The target is 2-isopropylmalate synthase from Streptococcus pneumoniae: MVENPEGFHFDDLQLQTHADNDIEALVSLANMDGEKVEFNATGQGSVEAIFNAIDKFFNQSVRLVSYTIDAVTDGIDTQDRVLVTVENRDTETIFNAAGLDFDVFKASAIAYINANTFVQKENAGEMGRSVSYHDMPSV

The starting design is a 92-residue minibinder: SPTIDIAIKLIKELQEKISKTDDRNEIKALIQDTKDKIIQTFEDQGDDDKRLLNFLKKKLSYLIDFAGVPPFSKDNMIYFLGLLVRFGVKRN

Structure prediction before any mutation:
């Protein structure tokens, strides 16, 4: 993967349930130049399908360490915040990322894309091997 | 509100049932059963608060999907259900 200043971010998500209860996710990513890519994958649940599709785009050695859903504010019209912790399997560095949206599945995609972007930057040498302590969950 | 009180009780019962099993399919079934009971509660009480009903249905449906994703844990599910209980208490 070539380092790219136009970095790709979450654009859109489509989910479809198949007859055998598998979920198909189609994840769209876009860069600042407006270029769009789409990746699809399946899973036994929506989040698994989403993460599998994102894994196809980044194509890097990442482990999902934790996944948490938290509400930002109380009330019926609140956004969901997803917190994701990943490990770069090559460096063992831990990265934390968040996503925020009214749709928890979109929040999940945002969080996981952001986490993978940190790994991508580390692999490209932009963040250094030991830089990620401020990104770790303090709980 | 008797509707909200019953929904809170059902969600607390779901938390306890989930804590007693590690079977993903059983967990999904327990969440679906609770969702169905909450829908029935709104009907039985004649409660026409469609926004609240749709909110609860949506959040429980998220949890059904979430239960299928490793490394999802029972602690995360119980925490999420706790957020729904706190929401219901505040709305009362």
């Amino acid at each position: 993967m070539v380092e790219n200043p136009e970095g790709f971010h979450f654009d859109d998500l489509q989910l479809q349930t198949h007859a055998d209860n598998d979920i198909e996710a189609l994840v769209s990513l876009a860069n600042m130049d407006g270029e769009k890519v789409e990746f699809n994958a399946t899973g036994q649940g929506s989040v698994e399908a989403i993460f599998n599709a994102i894994d196809k785009f980044f194509n890097q050695s990442v482990r999902l360490v934790s996944y948490t859903i938290d509400a930002v504010t109380d009330g019926i019209d609140t956004q969901d915040r997803v917190l994701v912790t990943v490990e770069n399997r090559d460096t063992e560095t831990i990265f934390n990322a968040a996503g925020l949206d009214f749709d928890v599945f979109k929040a999940s995609a945002i969080a996981y894309i952001n986490a993978n972007t940190f790994v991508q930057k580390e692999n490209a040498g932009e963040m250094g091997r030991s830089v990620s302590y401020h990104d770790m969950p303090s709980v | 509100s008797p509707t909200i009180d019953i929904a809170i009780k059902l969600i607390k019962e779901l938390q306890e049932k989930i804590s007693k099993t590690d079977d993903r399919n059983e967990i999904k079934a327990l969440i679906q059963d609770t969702k169905d009971k909450i829908i029935q509660t709104f009907e039985d009480q004649g409660d026409d608060d469609k926004r609240l009903l749709n909110f609860l249905k949506k959040k429980l449906s998220y949890l059904i999907d979430f239960a299928g994703v490793p490394p999802f844990s029972k602690d995360n599910m119980i925490y999420f259900l706790g957020l729904l209980v706190r929401f219901g208490v505040k709305r009362n």

The site spans the target's helical residues S46, V47, E48, F51, V104 and F105, strand residues including L64, Y67 to A71 and D80, and a loop bearing D74 and I76. The binder meets it mainly with helix 3, helix 4 and the loop between them. All complexes here are modeled, and every binding outcome is a prediction drawn from them, not a measurement. Each trial makes one mutation in the template, the best binder so far.

## Trial 1: V69F

V69, in the binder's loop, touches target V47 and E48. Modeling suggests that with V69F the binder gains a great deal of affinity. The ring keeps both contacts and reaches target F51, L64 and Y67, probably covering a hydrophobic patch too wide for valine. V69F enters the template.

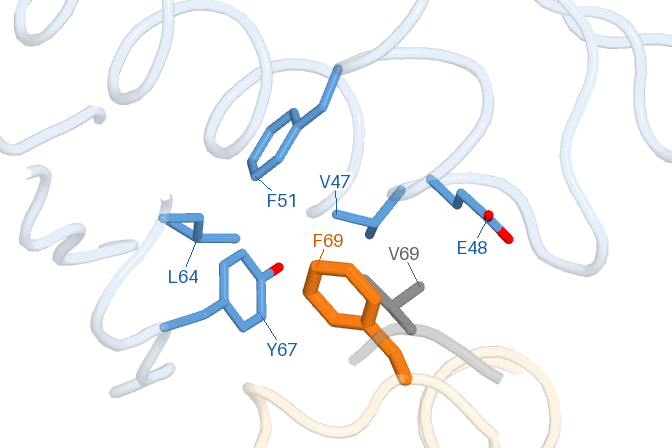
V69F, with the old side chain in gray, the new one in orange, and target V47, E48, F51, L64 and Y67 in blue. Here and below, any dashes link polar atoms that lie close in one sampled model; the text follows the consensus of the predictions, so the two can differ.

## Trial 2: F80Y

F80, on binder helix 4, rests against target I69. Introduced here, F80Y is a predicted improvement for binding. Tyrosine preserves that packing and adds a hydrogen bond to target D80, the likely source of the gain. The mutation is kept.

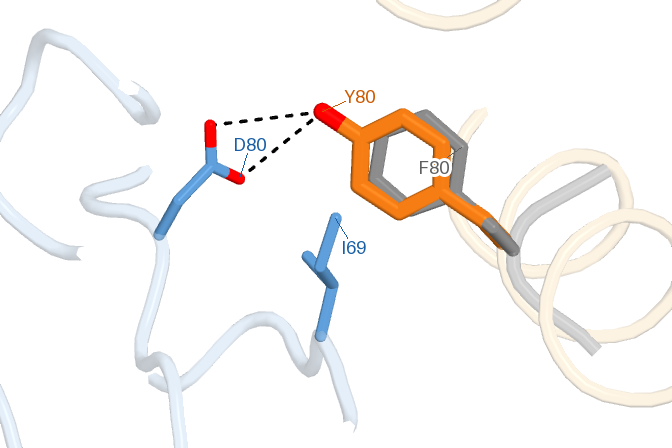
F80Y beside target I69 and D80.

## Trial 3: F87I

Farther along helix 4, the template's F87 touches target A71 and D74 and shares a backbone hydrogen bond with target G75. Our model suggests that F87I enhances recognition of the target. Isoleucine lies against target D74, G75 and I76, and its compact shape may suit this loop better. Although the backbone bond and a salt bridge from binder R51 to target D77 are lost, F87I is carried forward.

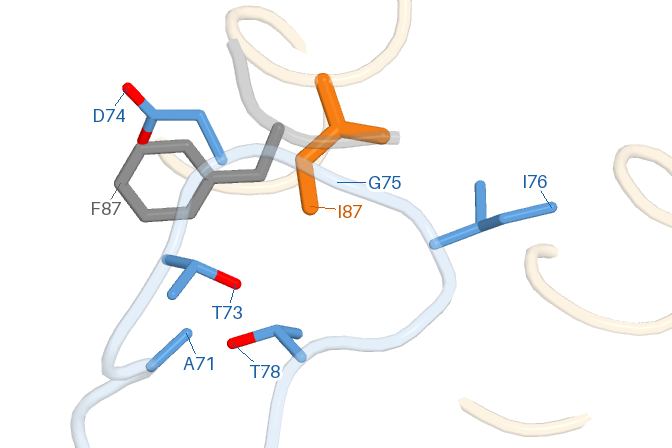
F87I among target A71, D74, G75 and I76.

## Trial 4: I87M

Binder I87 now contacts target D74, G75 and I76. I87M is expected to lower affinity. Methionine keeps target G75 and reaches T78 but lets go of D74 and I76, suggesting that a long, flexible chain fits less snugly than a branched one. The template keeps I87.

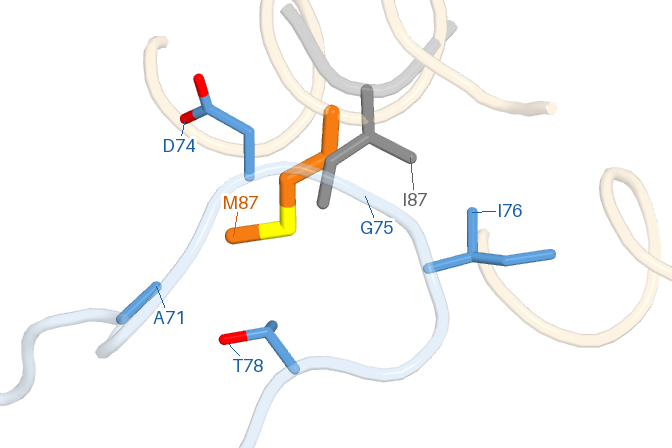
I87M with target D74, G75, I76 and T78.

## Trial 5: F66I

F66, on binder helix 3, touches target V47, I69, V104 and F105. Modeling points to a large gain in affinity upon F66I. Isoleucine contacts only target V47 and F105, while binder Y62 gains a hydrogen bond to the backbone of target F102. The ring may have crowded the interface, so that a smaller residue lets the helix settle. F66I joins the template.

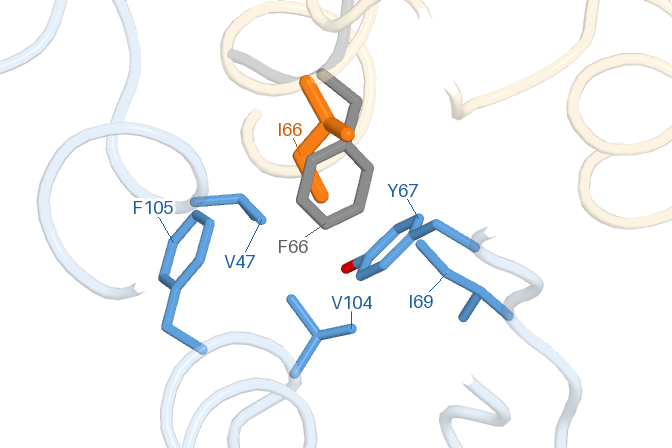
F66I amid target V47, I69, V104 and F105.

## Trial 6: P71F

P71, in the binder's loop, leans on target L64. P71F is predicted to be a neutral change for binding. Phenylalanine touches target V65 as well as L64, but the added contact apparently offers no net benefit. P71 stays.

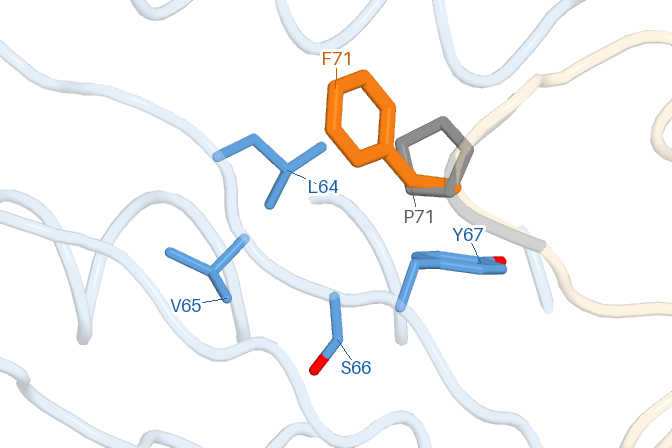
P71F near target L64 and V65.

## Trial 7: F72I

The next binder residue, F72, sits against target Y67 and I69. Our model suggests that F72I has little effect on recognition. Isoleucine keeps both partners amid some shifts elsewhere, so an aliphatic side chain seems able to do the ring's job. The template retains F72.

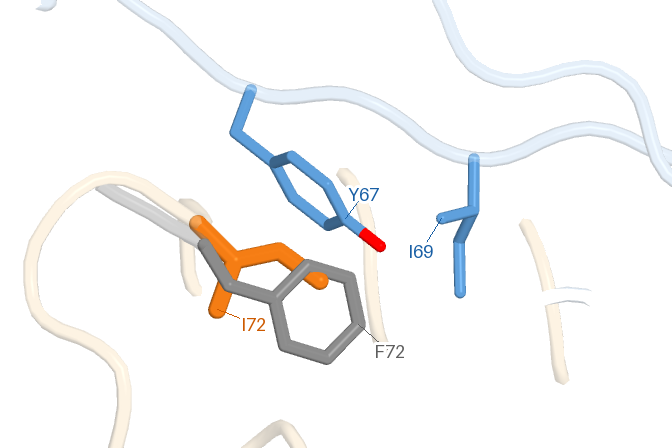
F72I with target Y67 and I69.

## Trial 8: D65L

D65, on binder helix 3, hydrogen-bonds to the side chain and backbone of target S46 and touches target F105. D65L is expected to reduce affinity. Leucine holds only the F105 contact, and its inability to form those hydrogen bonds is the probable cost. The mutation is dropped.

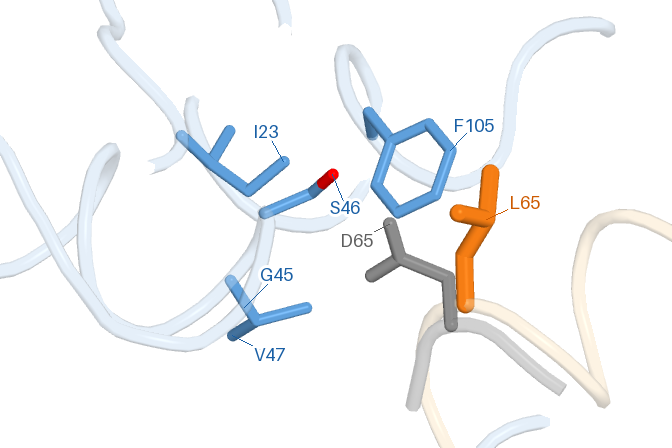
D65L beside target S46 and F105.

## Trial 9: Y79N

Y79, on binder helix 4, lies against target D70 and hydrogen-bonds to it. In the model, the binder retains its affinity upon Y79N. Asparagine makes no lasting contact with the target, though binder Y80 now touches D70. The original interaction appears to be either minor or compensated. The template is unchanged.

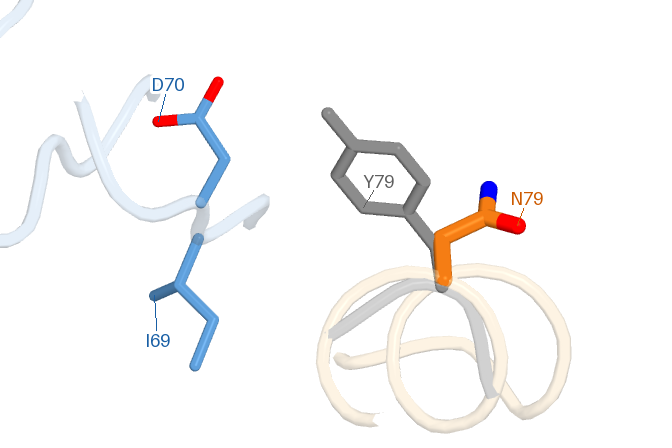
Y79N near target I69 and D70.

## Trial 10: P71M

Back in the binder's loop, P71 has target L64 as its partner. P71M is computed to be neutral for binding. Like phenylalanine, methionine touches target L64 and V65, again suggesting that reaching V65 is worth little. Proline remains.

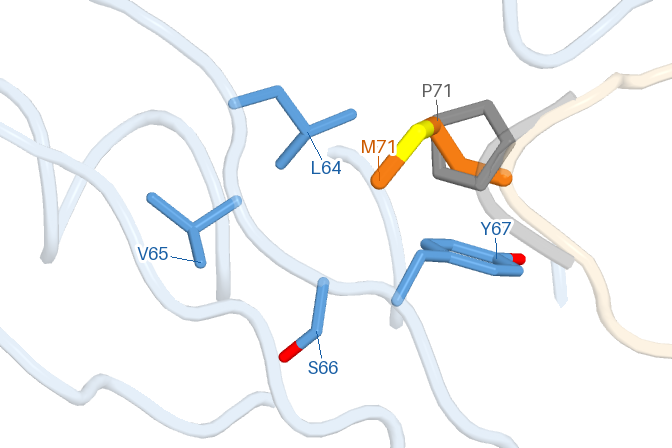
P71M alongside target L64 and V65.

## Trial 11: F69Y

Binder F69 covers target V47, E48, F51, L64 and Y67. Our model suggests that F69Y leaves recognition about the same. Tyrosine keeps target V47, E48 and L64 but not F51 or Y67, so having a ring on this patch may matter more than its exact partners. F69 stays.

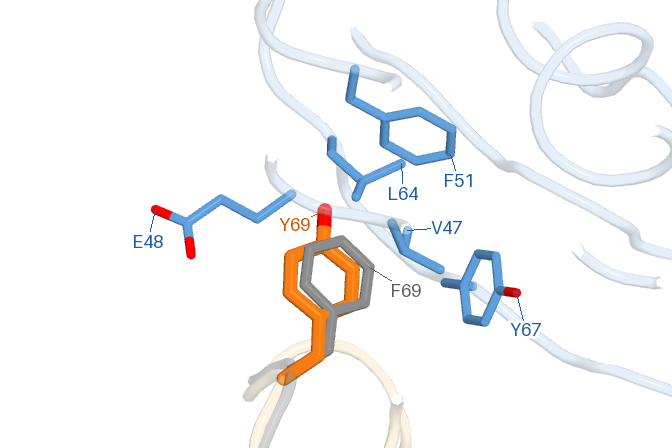
F69Y with target V47, E48, F51, L64 and Y67.

## Trial 12: F69V

F69V restores the starting residue in place of the binder ring that covers this same patch. The mutation is expected to lower affinity. Valine reaches only target V47, and binder I66 shifts from target V47 and F105 to Y67. This supports the inference that the position needs a ring's bulk, and the template keeps F69.

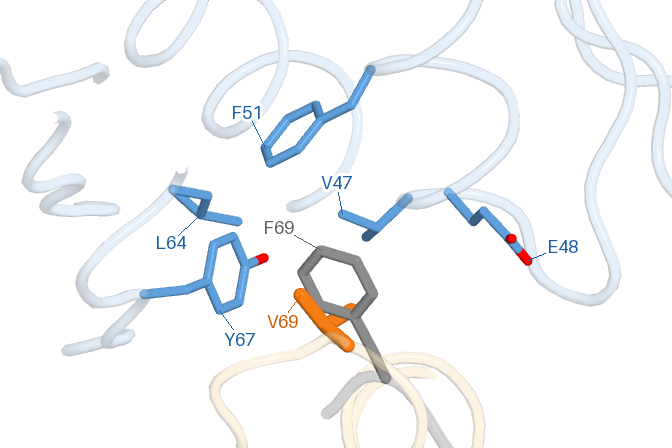
F69V facing target V47, E48, F51, L64 and Y67.

## Trial 13: K90H

K90, near the end of binder helix 4, forms a salt bridge with target D74. Modeling suggests that affinity holds steady upon K90H. Histidine still touches D74, and binder R86 takes over the salt bridge, which may offset the loss. The mutation is not adopted.

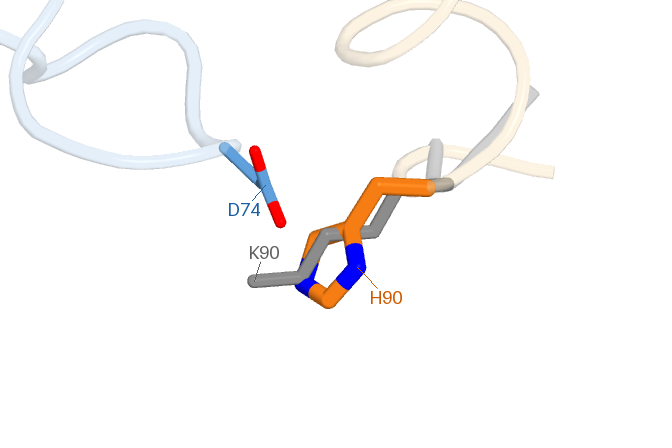
K90H next to target D74.

## Trial 14: I66W

Binder I66 nestles against target V47 and F105. I66W is a severe predicted setback for binding. Tryptophan lies on target Y67 and I69 instead, binder F72 loses its contacts with both, and binder Y62 trades its hydrogen bond to target F102 for one to Y67. As with phenylalanine, a ring seems too bulky here. I66 stays.

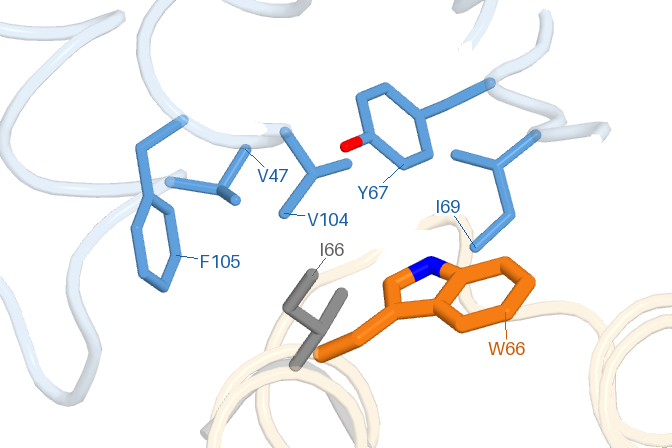
I66W among target V47, Y67, I69 and F105.

## Trial 15: D65T

Binder D65 holds target S46 through hydrogen bonds and contacts target F105. Our model suggests that D65T hinders recognition. Threonine, like leucine, keeps only F105. Polarity alone seems insufficient, and engaging S46 probably takes the reach and geometry of the carboxylate. The template keeps D65.

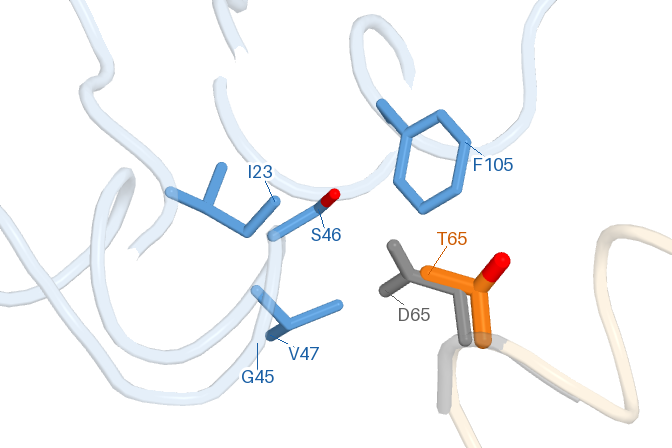
D65T with target S46 and F105.

## Trial 16: Y62G

Y62, on binder helix 3, touches target V104 and F105 and hydrogen-bonds to the backbone of target F102. Y62G is expected to leave affinity intact. Glycine only grazes F105, but binder K59 now bonds to the F102 backbone and binder I66 spreads onto target I69 and V104. These neighbors may make up for the missing ring. The template retains Y62.

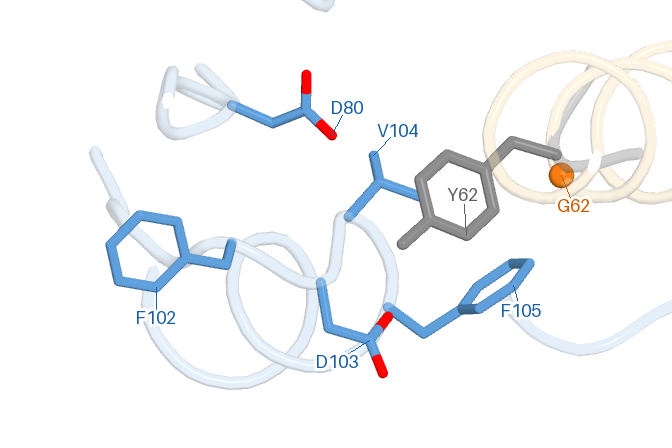
Y62G near target F102, V104 and F105.

## Trial 17: L83N

L83, on binder helix 4, rests on target D70 and A71. Modeled affinity is about the same after L83N. Asparagine touches A71 and hydrogen-bonds to its backbone, while binder R86 bonds to the backbones of target A71 and T73. The polar gains may simply balance the loss of a hydrophobic side chain. L83 stays.

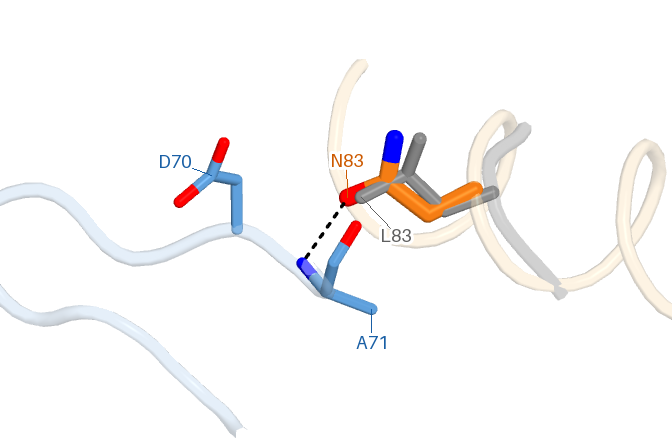
L83N beside target D70 and A71.

## Trial 18: R51K

R51, on binder helix 3, lies against target I76. R51K is a neutral change for predicted binding. Lysine makes the same contact, probably because both residues offer a long aliphatic stem. The template is unchanged.

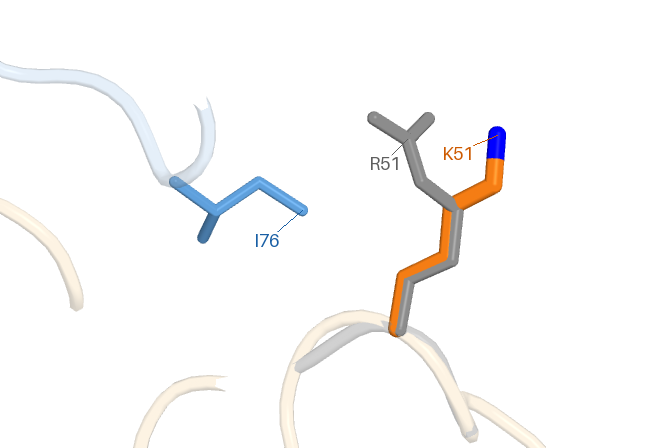
R51K next to target I76.

## Trial 19: N76F

N76, on binder helix 4, touches target T68 and hydrogen-bonds to the backbone of target I69. Our model suggests that N76F greatly hinders recognition. The ring contacts target Y67, T68 and I69 but cannot make that bond. Binder F55, Y62 and I66 also lose their links to target T78, F102 and F105, respectively. Bulk here likely deprives the strand of a polar partner and disturbs the fit of helix 3. N76 is retained.

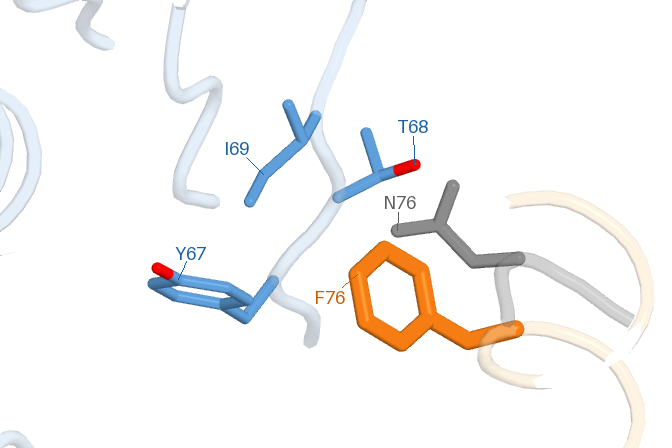
N76F along target Y67, T68 and I69.

## What this target wants

The best design carries F66I, V69F, F80Y and F87I and is predicted to bind far better than the start: SPTIDIAIKLIKELQEKISKTDDRNEIKALIQDTKDKIIQTFEDQGDDDKRLLNFLKKKLSYLIDIAGFPPFSKDNMIYYLGLLVRIGVKRN

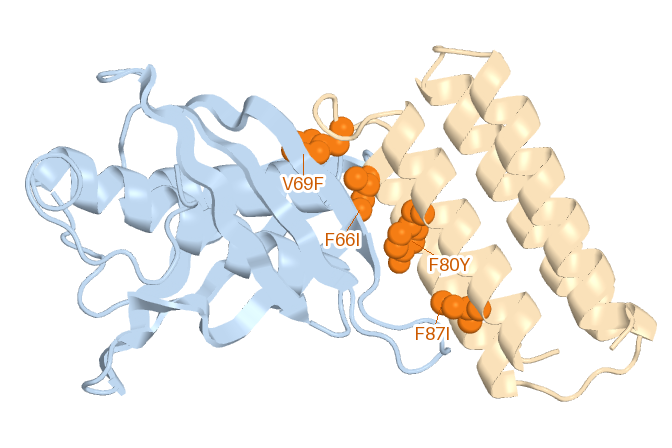
The final complex, with the target in pale blue, the binder in pale orange, and side chains that differ from the start as orange spheres.

The predictions favor hydrophobic side chains sized to their sites. Binder position 69 does best with an aromatic ring over target V47, E48 and L64. Compact, branched isoleucine suits both position 66, against target V47 and F105, and position 87, against the target loop from D74 to I76. The favored polar anchors pair binder D65 with target S46, binder N76 with the backbone of target I69, and binder Y80 with target D80.

Binder positions 51, 62, 71, 72, 79, 83 and 90 tolerate the single mutations tried, with no clear gain. The predictions argue against rings at 66, phenylalanine at 76, valine at 69, methionine or phenylalanine at 87, and replacements at 65 that give up the hydrogen bonds to target S46.